The target is a 16S rRNA methyltransferase, or one domain of it: MNEHYFSQNPEVEHDFHEIVVELRGRKYIFLTDAGVFSRKRIDRGTELLIKAMQIKLSDKVLDMGCGYGPIGIVAADLALEGQVVMVDINQRAVELAKENLERNCITNARVILSDGFSNVEDKDFDVILMNPPFRAGKKVVYPLIEKSREHLKPGGLLYTVCRTRQGAKSLAKKIEKVFGEVDEVDKGSGYRVYCGIKR

The starting binder is a nanobody: EVQLVESGGGLVQPGGSLTLSCAASGFYLSDFVTAWYRQAPGKKRELVAGITEKGGTLYMDSVKGRFTISRDNAKNSVYLQMNSLRAEDTAVYYCATRYEDPDHIESVWGQGTLVTVSS

Modelled complex:
Amino acid sequence: MNEHYFSQNPEVEHDFHEIVVELRGRKYIFLTDAGVFSRKRIDRGTELLIKAMQIKLSDKVLDMGCGYGPIGIVAADLALEGQVVMVDINQRAVELAKENLERNCITNARVILSDGFSNVEDKDFDVILMNPPFRAGKKVVYPLIEKSREHLKPGGLLYTVCRTRQGAKSLAKKIEKVFGEVDEVDKGSGYRVYCGIKR
Amino acid sequence: EVQLVESGGGLVQPGGSLTLSCAASGFYLSDFVTAWYRQAPGKKRELVAGITEKGGTLYMDSVKGRFTISRDNAKNSVYLQMNSLRAEDTAVYYCATRYEDPDHIESVWGQGTLVTVSS
Repeated sequence: MNEHYFSQNPEVEHDFHEIVVELRGRKYIFLTDAGVFSRKRIDRGTELLIKAMQIKLSDKVLDMGCGYGPIGIVAADLALEGQVVMVDINQRAVELAKENLERNCITNARVILSDGFSNVEDKDFDVILMNPPFRAGKKVVYPLIEKSREHLKPGGLLYTVCRTRQGAKSLAKKIEKVFGEVDEVDKGSGYRVYCGIKR
Repeated sequence: EVQLVESGGGLVQPGGSLTLSCAASGFYLSDFVTAWYRQAPGKKRELVAGITEKGGTLYMDSVKGRFTISRDNAKNSVYLQMNSLRAEDTAVYYCATRYEDPDHIESVWGQGTLVTVSS
């Protein structure tokens, strides 16, 4: 009932807000929806991931679980001669991220409705980015880490962010198990950013 | 085949004006976002201005109030009116659009047009 009702009557559930923020030297304008995202500012983990991620000009990038799009959108500007695929299981997130591509004049990204990698055919990504919600749990997150390796080129990178007190050590150990190594590339505000490299 | 072609660049005095144009073939610009970028020697390519499929406009702070982006759907073209030009506006200017069809997405870029602002 409630999920079906939400799907068929979005105006009742929408509480649109704009976030104006400077990230990596550019001003962005993000439309958010408090019914799906309860924030009037960028999540601190997302902000830390954006700060830490190393994106080359021609990279092919995947933003796994893009939400309203901040990670993928900044990645698209950094990889201006490459491309970004942004995916989310939530239809409202996909619609919102598409609006944010337009609002920020992003020309090299697209948004796809996908349950994890189910609609992601490409296996030649240079970088995969994710800020998995803690509430998703190991049953959801750990398969995403495993599949990420399968979708990366040799030498490709997985970046992920987690709250220190919400399983960051377990996440780091899982990345190390899958990739053979893990680097902690940044921390702050109770978050840690990890990077795995596919050798 | 989809294509963008820029024109209108040239040499201009500080304080002068130029109009750049970007003509598309093989698709309709009104279906997609279109943006102007510029790249000065030794610098990263940077966004200058953009126009959305709905006609909304975006300007970077460095050009706001001096540059105007517009679209003429009948000519399938986007324009950048550049007024009060400064030496720091010297760059190769590119137009780009996000082209998307059922099978893929790509940025379509023009070849660029050089704008030189010199006293």

The site centers on the target's stretch from Glu102 to Arg110, which runs from a helix through a loop into a strand, with Leu80 and Lys27 nearby. Residues are numbered sequentially along each chain, not by an antibody scheme. All structures and binding changes described here are computed predictions, not measurements.

At the start, the binder's Val33 in CDR1 rests on the target's Cys105. In CDR2, Thr52 and Glu53 meet the target's Glu102, while Leu58 covers its Asn104 and Cys105. In CDR3, Arg98 and Ser107 engage the target's Thr107, and Ile105 lies on its Ala109 and Arg110. From the framework, Tyr37, Arg45 and Trp109 gather around the target's Leu80, and Arg45 and Asp61 form salt bridges with its Glu81 and Lys27, respectively. Each round makes one or more swaps in the baseline, the best design so far.

Do K54H and R98H together make a better binder, a worse one, or an equivalent one? A worse one, the prediction says. The binder's Lys54 in CDR2 has no lasting contact to lose, whereas Arg98 leans on the target's Thr107. With both histidines, the nanobody cannot be placed reliably on the target, and neither swap can be singled out. Both are dropped.

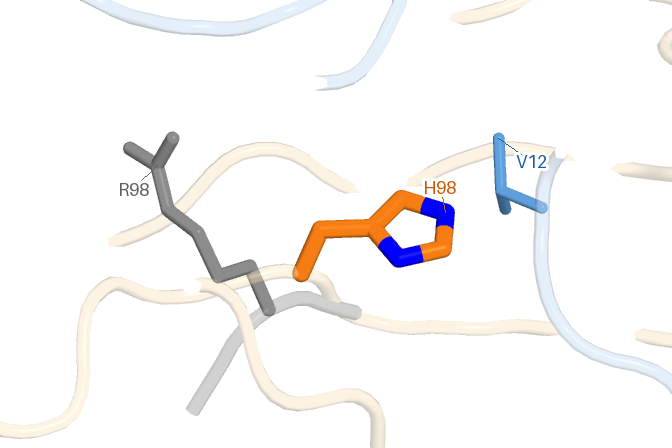
R98H is shown near the target's Val12, with the old binder overlaid on the new pose, the old side chain gray, the new one orange and the target blue. Each close-up shows one of several predicted models, with close polar atoms joined by dashes; some don't hold up in repeat predictions, and the text doesn't count them.

How should a variant with E53Y and R98Y rank against the baseline? Below it in predicted binding. One tyrosine removes the negative charge beside the target's Glu102, and the other replaces the flexible arginine at its Thr107 with a rigid ring. No dependable structure emerges to show what either does, and the baseline stays.

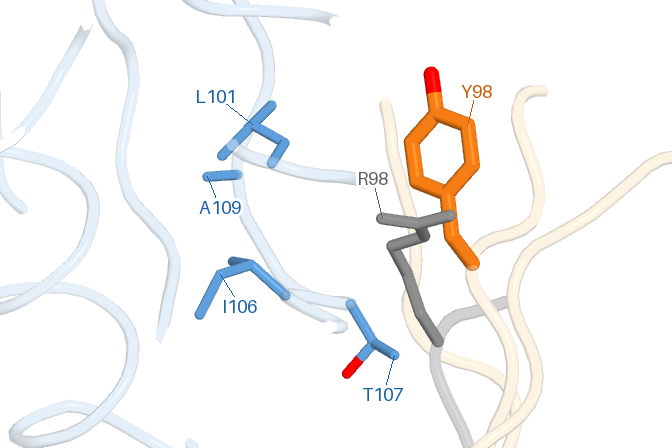
R98Y is shown with the target's Leu101, Ile106, Thr107 and Ala109.

Is L58I harmful or helpful to the complex? Harmful, as modelled. Isoleucine is as hydrophobic as leucine but branches closer to the backbone, so it offers the target's Asn104 and Cys105 a different shape. The variant's placement is too uncertain to tell whether that is the cause. Leucine remains.

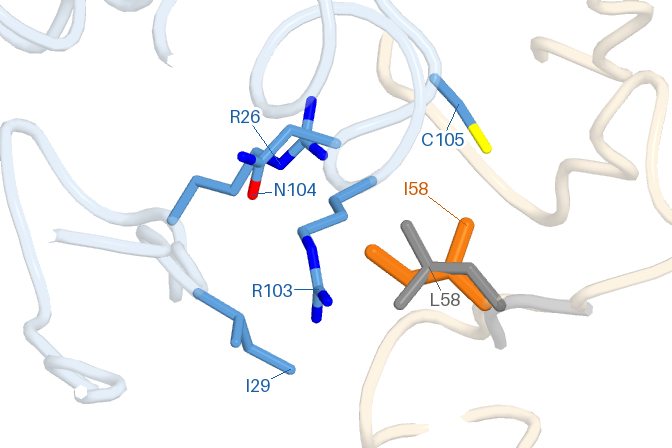
L58I is shown with the target's Arg26, Ile29, Arg103, Asn104 and Cys105.

Does L58Y give a better, worse or equivalent binder? It is predicted to be worse. Tyrosine may be too bulky for the place leucine occupies over the target's Asn104 and Cys105, though there is no trustworthy pose to confirm it. The swap is set aside.

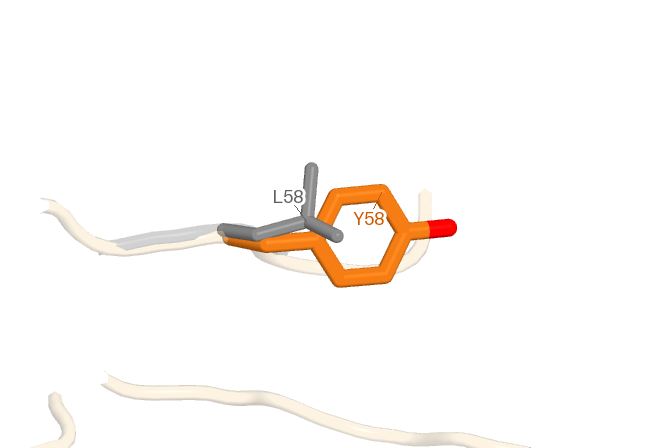
L58Y is shown with the old binder overlaid on the new pose and no target residue near enough to draw.

Where should R98P rank against the baseline? Its computed binding falls below. Proline removes the charge and long reach of the arginine beside the target's Thr107, and it constrains the CDR3 backbone. With no settled pose, the contacts cannot say which change matters. The starting design is still the baseline.

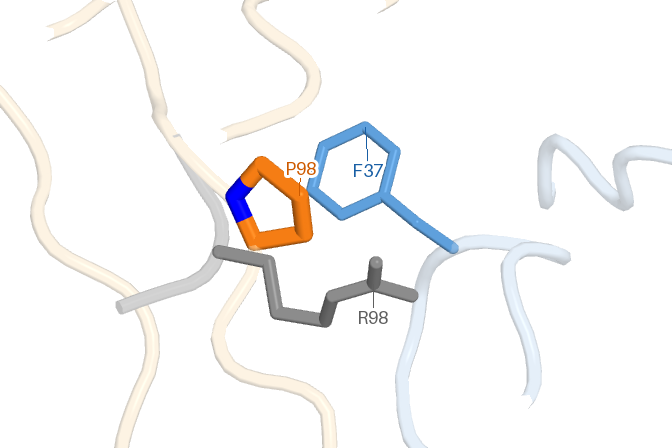
R98P is shown near the target's Phe37, with the old binder overlaid on the new pose.

Does I105F harm or help the complex? It helps greatly in the prediction. The binder's isoleucine touches the target's Ala109 and Arg110, and phenylalanine keeps both while extending to Asn108. The broad, flat ring probably covers this strand and the adjoining loop more fully. Elsewhere, the binder's Glu53 stops pressing on the target's Glu102. Phe105 joins the baseline.

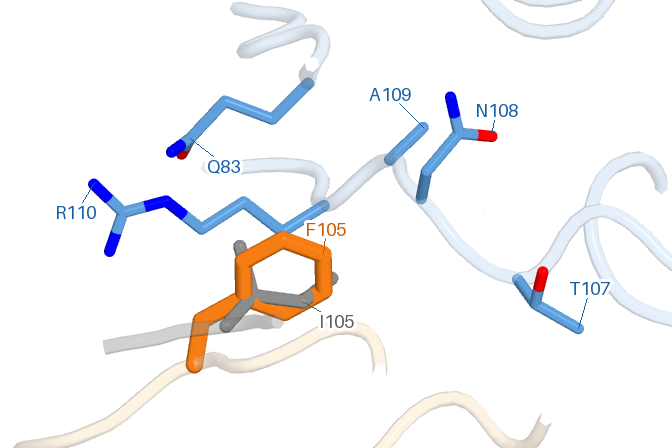
I105F is shown with the target's Gln83, Thr107, Asn108, Ala109 and Arg110.

With A35Y and R98E, is the binder better, worse or equivalent? Far worse, by prediction. In the current baseline, the binder's Ala35 in CDR1 only grazes the target's Cys105 and Thr107, while Arg98 lies against the target's Leu101 and Thr107 and forms a salt bridge with its Glu102. Glutamate could turn that attraction into repulsion, and tyrosine could crowd the loop. The pair yields no reliable structure to test either idea, and neither swap is kept.

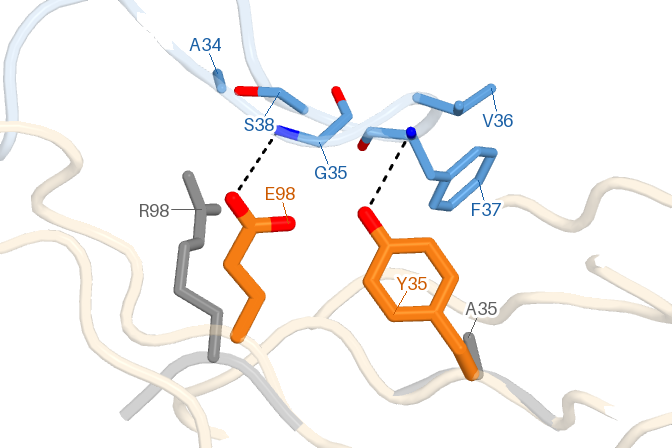
R98E and A35Y are shown by the target's Ala34 through Ser38, with the old binder overlaid on the new pose.

How should G50F rank against the baseline? Far below it in expected binding. The binder's Gly50 in CDR2 just brushes the target's Cys105, and the phenylalanine variant finds no convincing position on the target. A faint contact need not mean spare room, and glycine may suit this spot because it has no side chain. It stays.

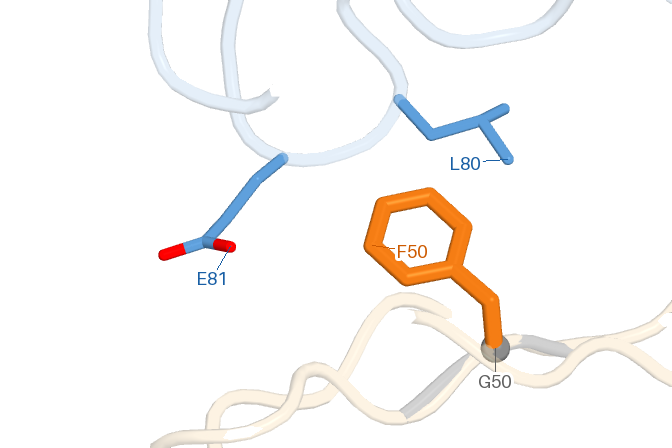
G50F is shown near the target's Leu80 and Glu81, with the old binder overlaid on the new pose.

Are V33E and F105Y harmful or helpful together? Very harmful to the modelled complex, whose arrangement becomes uncertain. The first puts a charge where valine makes a nonpolar contact with the target's Cys105. The second adds a hydroxyl to the ring lying along the target's Asn108 to Arg110. Burying a polar group without a partner is costly, so either could be responsible. Both are discarded.

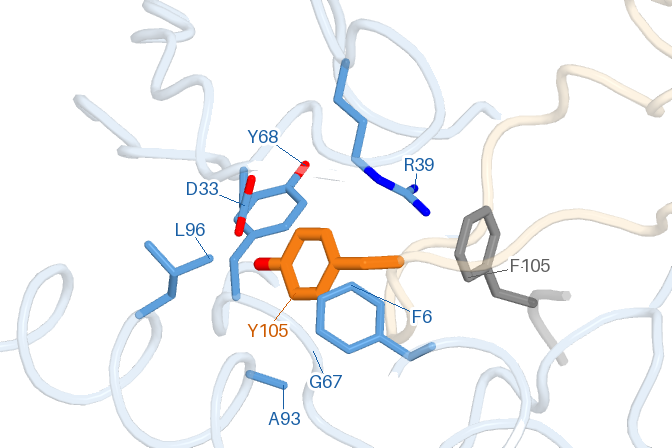
F105Y is shown among target residues including Phe6, Asp33, Arg39 and Tyr68, with the old binder overlaid on the new pose.

Do R98P and S107T make a better, worse or equivalent binder? A better one, as computed. Pro98 keeps the contact with the target's Thr107 but gives up arginine's contact with Leu101 and salt bridge to Glu102. The binder's new Thr107 preserves serine's hydrogen bond to the backbone of the target's Thr107, and now nestles against that residue instead of Asn108. The binder's Val33 also reaches the target's Glu102.

Two compact side chains may fit this loop closely. Proline alone fared worse earlier, but that design also lacked Phe105, so the gain cannot be assigned to threonine alone. Both swaps enter the baseline.

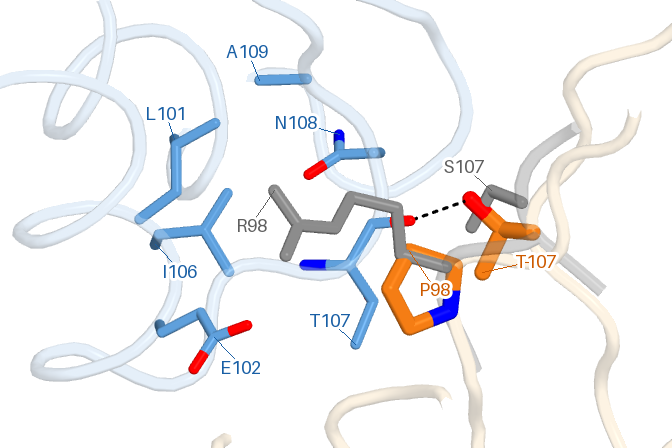
R98P and S107T are shown with the target's Leu101, Glu102 and Ile106 through Ala109.

Where does T52Y rank against the baseline? About level in predicted binding. Like threonine, tyrosine touches the target's Glu102, and it also lies against Arg103 and hydrogen-bonds to its backbone. The binder's Glu53 gains a backbone hydrogen bond to the target's Glu102, while Val33 loses touch with that residue. The added contacts bring no clear advantage, so Thr52 stays.

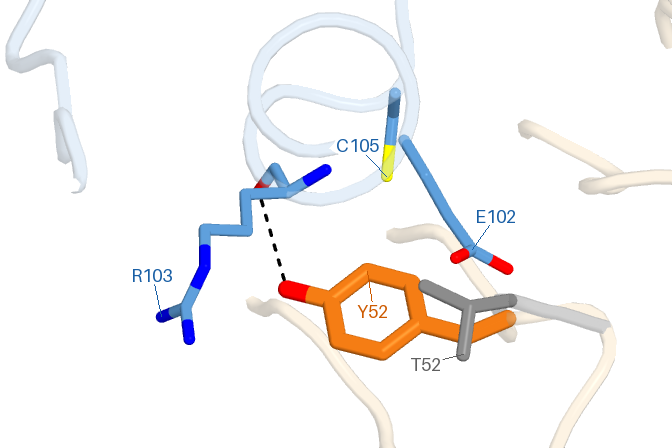
T52Y is shown with the target's Glu102, Arg103 and Cys105.

Is E53R harmful or helpful to the complex? Helpful, the model predicts. In the baseline, the binder's Glu53 sits against the target's Glu102, bringing two negative charges together. Arginine keeps the contact and adds a salt bridge and a backbone hydrogen bond to the same residue. Exchanging repulsion for attraction is the likely reason for the gain, and Arg53 is carried forward.

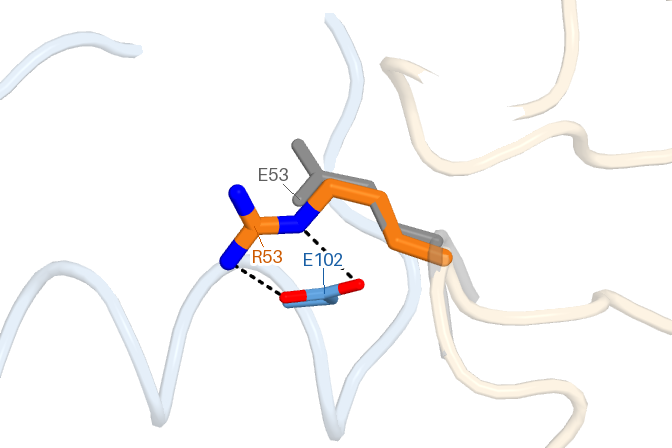
E53R is shown with the target's Glu102.

Does G50R leave the binder better, worse or equivalent? Far worse in predicted binding. Glycine's light touch on the target's Cys105 gives way to a complex with no well-defined arrangement. Arginine and phenylalanine differ in chemistry yet fare alike here, which points to size as the problem. Gly50 is retained.

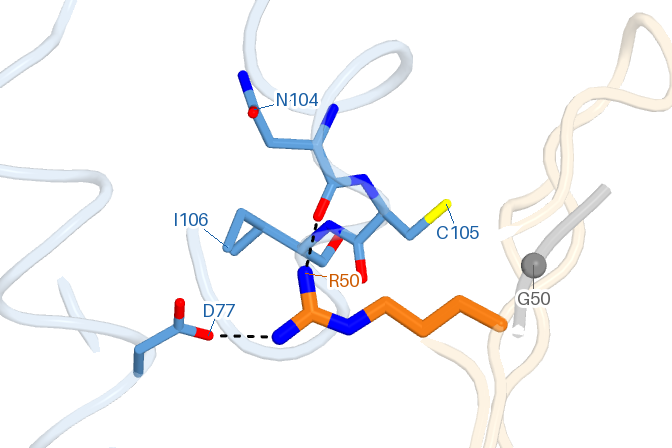
G50R is shown with the target's Asp77, Asn104, Cys105 and Ile106.

How should R53W with L58Q rank against the baseline? Far below it, as modelled. Tryptophan still rests on the target's Glu102, but the salt bridge and backbone hydrogen bond are gone. Glutamine keeps leucine's contact with the target's Cys105, loses Asn104 and hydrogen-bonds to Arg26. The binder's Tyr37 also gains a hydrogen bond to the target's Thr107. The lost charge pair is a plausible cause, though glutamine may share the blame. Neither swap is kept.

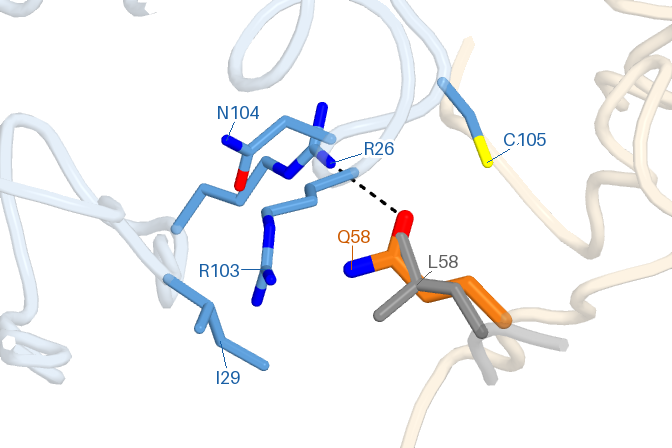
L58Q is shown with the target's Arg26, Ile29, Arg103, Asn104 and Cys105.

Does L58V harm or help the complex? Neither, as the prediction is roughly neutral. The shorter valine holds on to the target's Cys105 and lets go of Asn104, suggesting that the latter contact is dispensable. Valine branches near the backbone just as isoleucine does, so branching alone cannot explain the L58I result, which came from a different baseline. Leu58 stays.

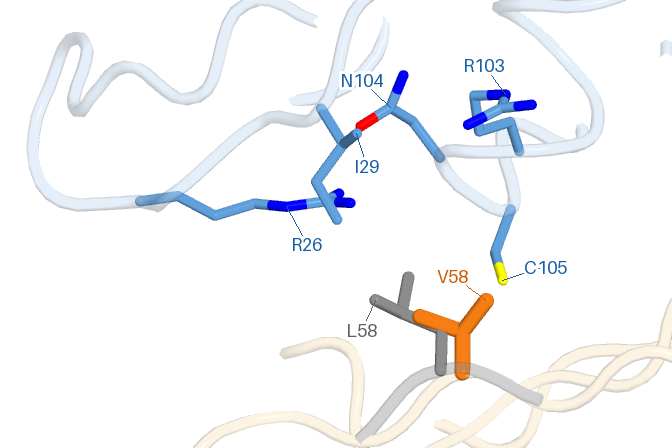
L58V is shown with the target's Arg26, Ile29, Arg103, Asn104 and Cys105.

With F105I and T107L, is the binder better, worse or equivalent? It is computed to be far worse. The binder's Phe105 by now spans the target's Gln83, Asn108, Ala109 and Arg110, while the binder's Thr107 fits against the target's Thr107 and hydrogen-bonds to its backbone. The swaps remove the ring and replace a small polar side chain with a larger hydrophobic one. No credible pose remains, and both are rejected.

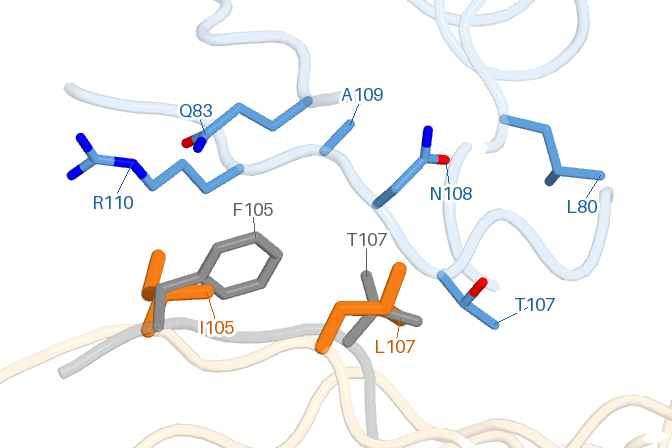
F105I and T107L are shown with the target's Leu80, Gln83 and Thr107 through Arg110.

Where should E100D with F105I rank against the baseline? Below it in expected binding. The binder's Glu100 in CDR3 only skims the target's Arg110, and the shorter aspartate has no consistent partner. Isoleucine touches just Arg110, giving up the target's Gln83, Asn108 and Ala109. The target's Thr107 gains a hydrogen bond from the binder's Thr107 but loses contact with the binder's Ala96. Losing the ring probably drives the decline, in keeping with I105F on its own. The baseline holds.

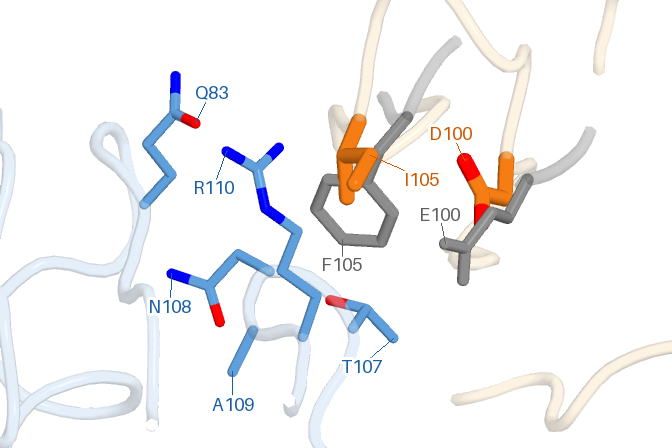
F105I and E100D are shown with the target's Gln83 and Thr107 through Arg110.

Is T52H harmful or helpful to the complex? It is predicted to be about neutral. Histidine keeps threonine's contact with the target's Glu102 and adds hydrogen bonds to it and to Glu99. Meanwhile, the binder's Arg53 loses its backbone hydrogen bond to Glu102, and the binder's Ala96 parts from the target's Thr107. The gains and losses may cancel, and Thr52 remains.

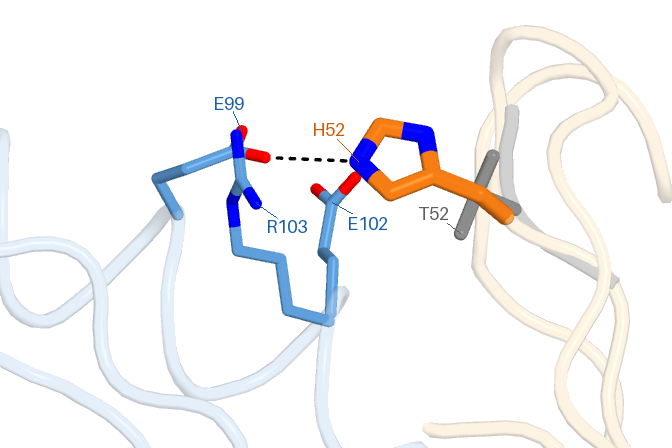
T52H is shown with the target's Glu99, Glu102 and Arg103.

The best design overall carries E53R, R98P, I105F and S107T, has a confidently modelled interface, and is predicted to bind far better than the start: EVQLVESGGGLVQPGGSLTLSCAASGFYLSDFVTAWYRQAPGKKRELVAGITRKGGTLYMDSVKGRFTISRDNAKNSVYLQMNSLRAEDTAVYYCATPYEDPDHFETVWGQGTLVTVSS

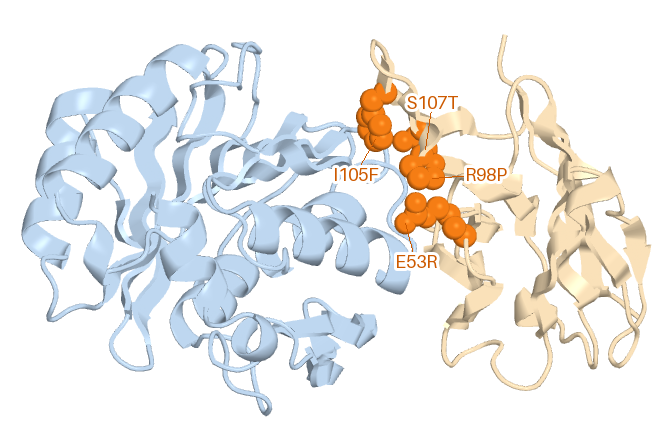
The whole final complex is shown with the target pale blue, the binder pale orange and the side chains that differ from the start as orange spheres.

Against this target, the predictions most clearly favor phenylalanine at binder position 105, spread over the target's Gln83 and Asn108 to Arg110, and a positively charged arginine at 53, paired with the target's Glu102. With Phe105 present, they also favor the compact combination of Pro98 and Thr107 against the target's Thr107. Modest nonpolar side chains suit the target's Cys105: valine at binder position 33, and leucine or valine at 58. Position 52 is tolerant, with threonine, tyrosine and histidine ranking alike.

The rest of the interface is never varied. The binder's Tyr37, Arg45 and Trp109 surround the target's Leu80, its Met60 and Asp61 meet the target's Arg26 and Lys27, and its Ala96 touches the target's Thr107.

The predictions disfavor a large side chain in place of the binder's Gly50, a negative charge at 53, and the smaller isoleucine at 105. In the starting design, they also disfavor isoleucine or tyrosine at 58 and proline alone at 98. Glutamate at 33, tyrosine at 35 and leucine at 107 call for caution, though each appears only alongside another swap. Extra hydrogen bonds do not by themselves improve predicted binding here, where close fit and complementary charge seem to count for more.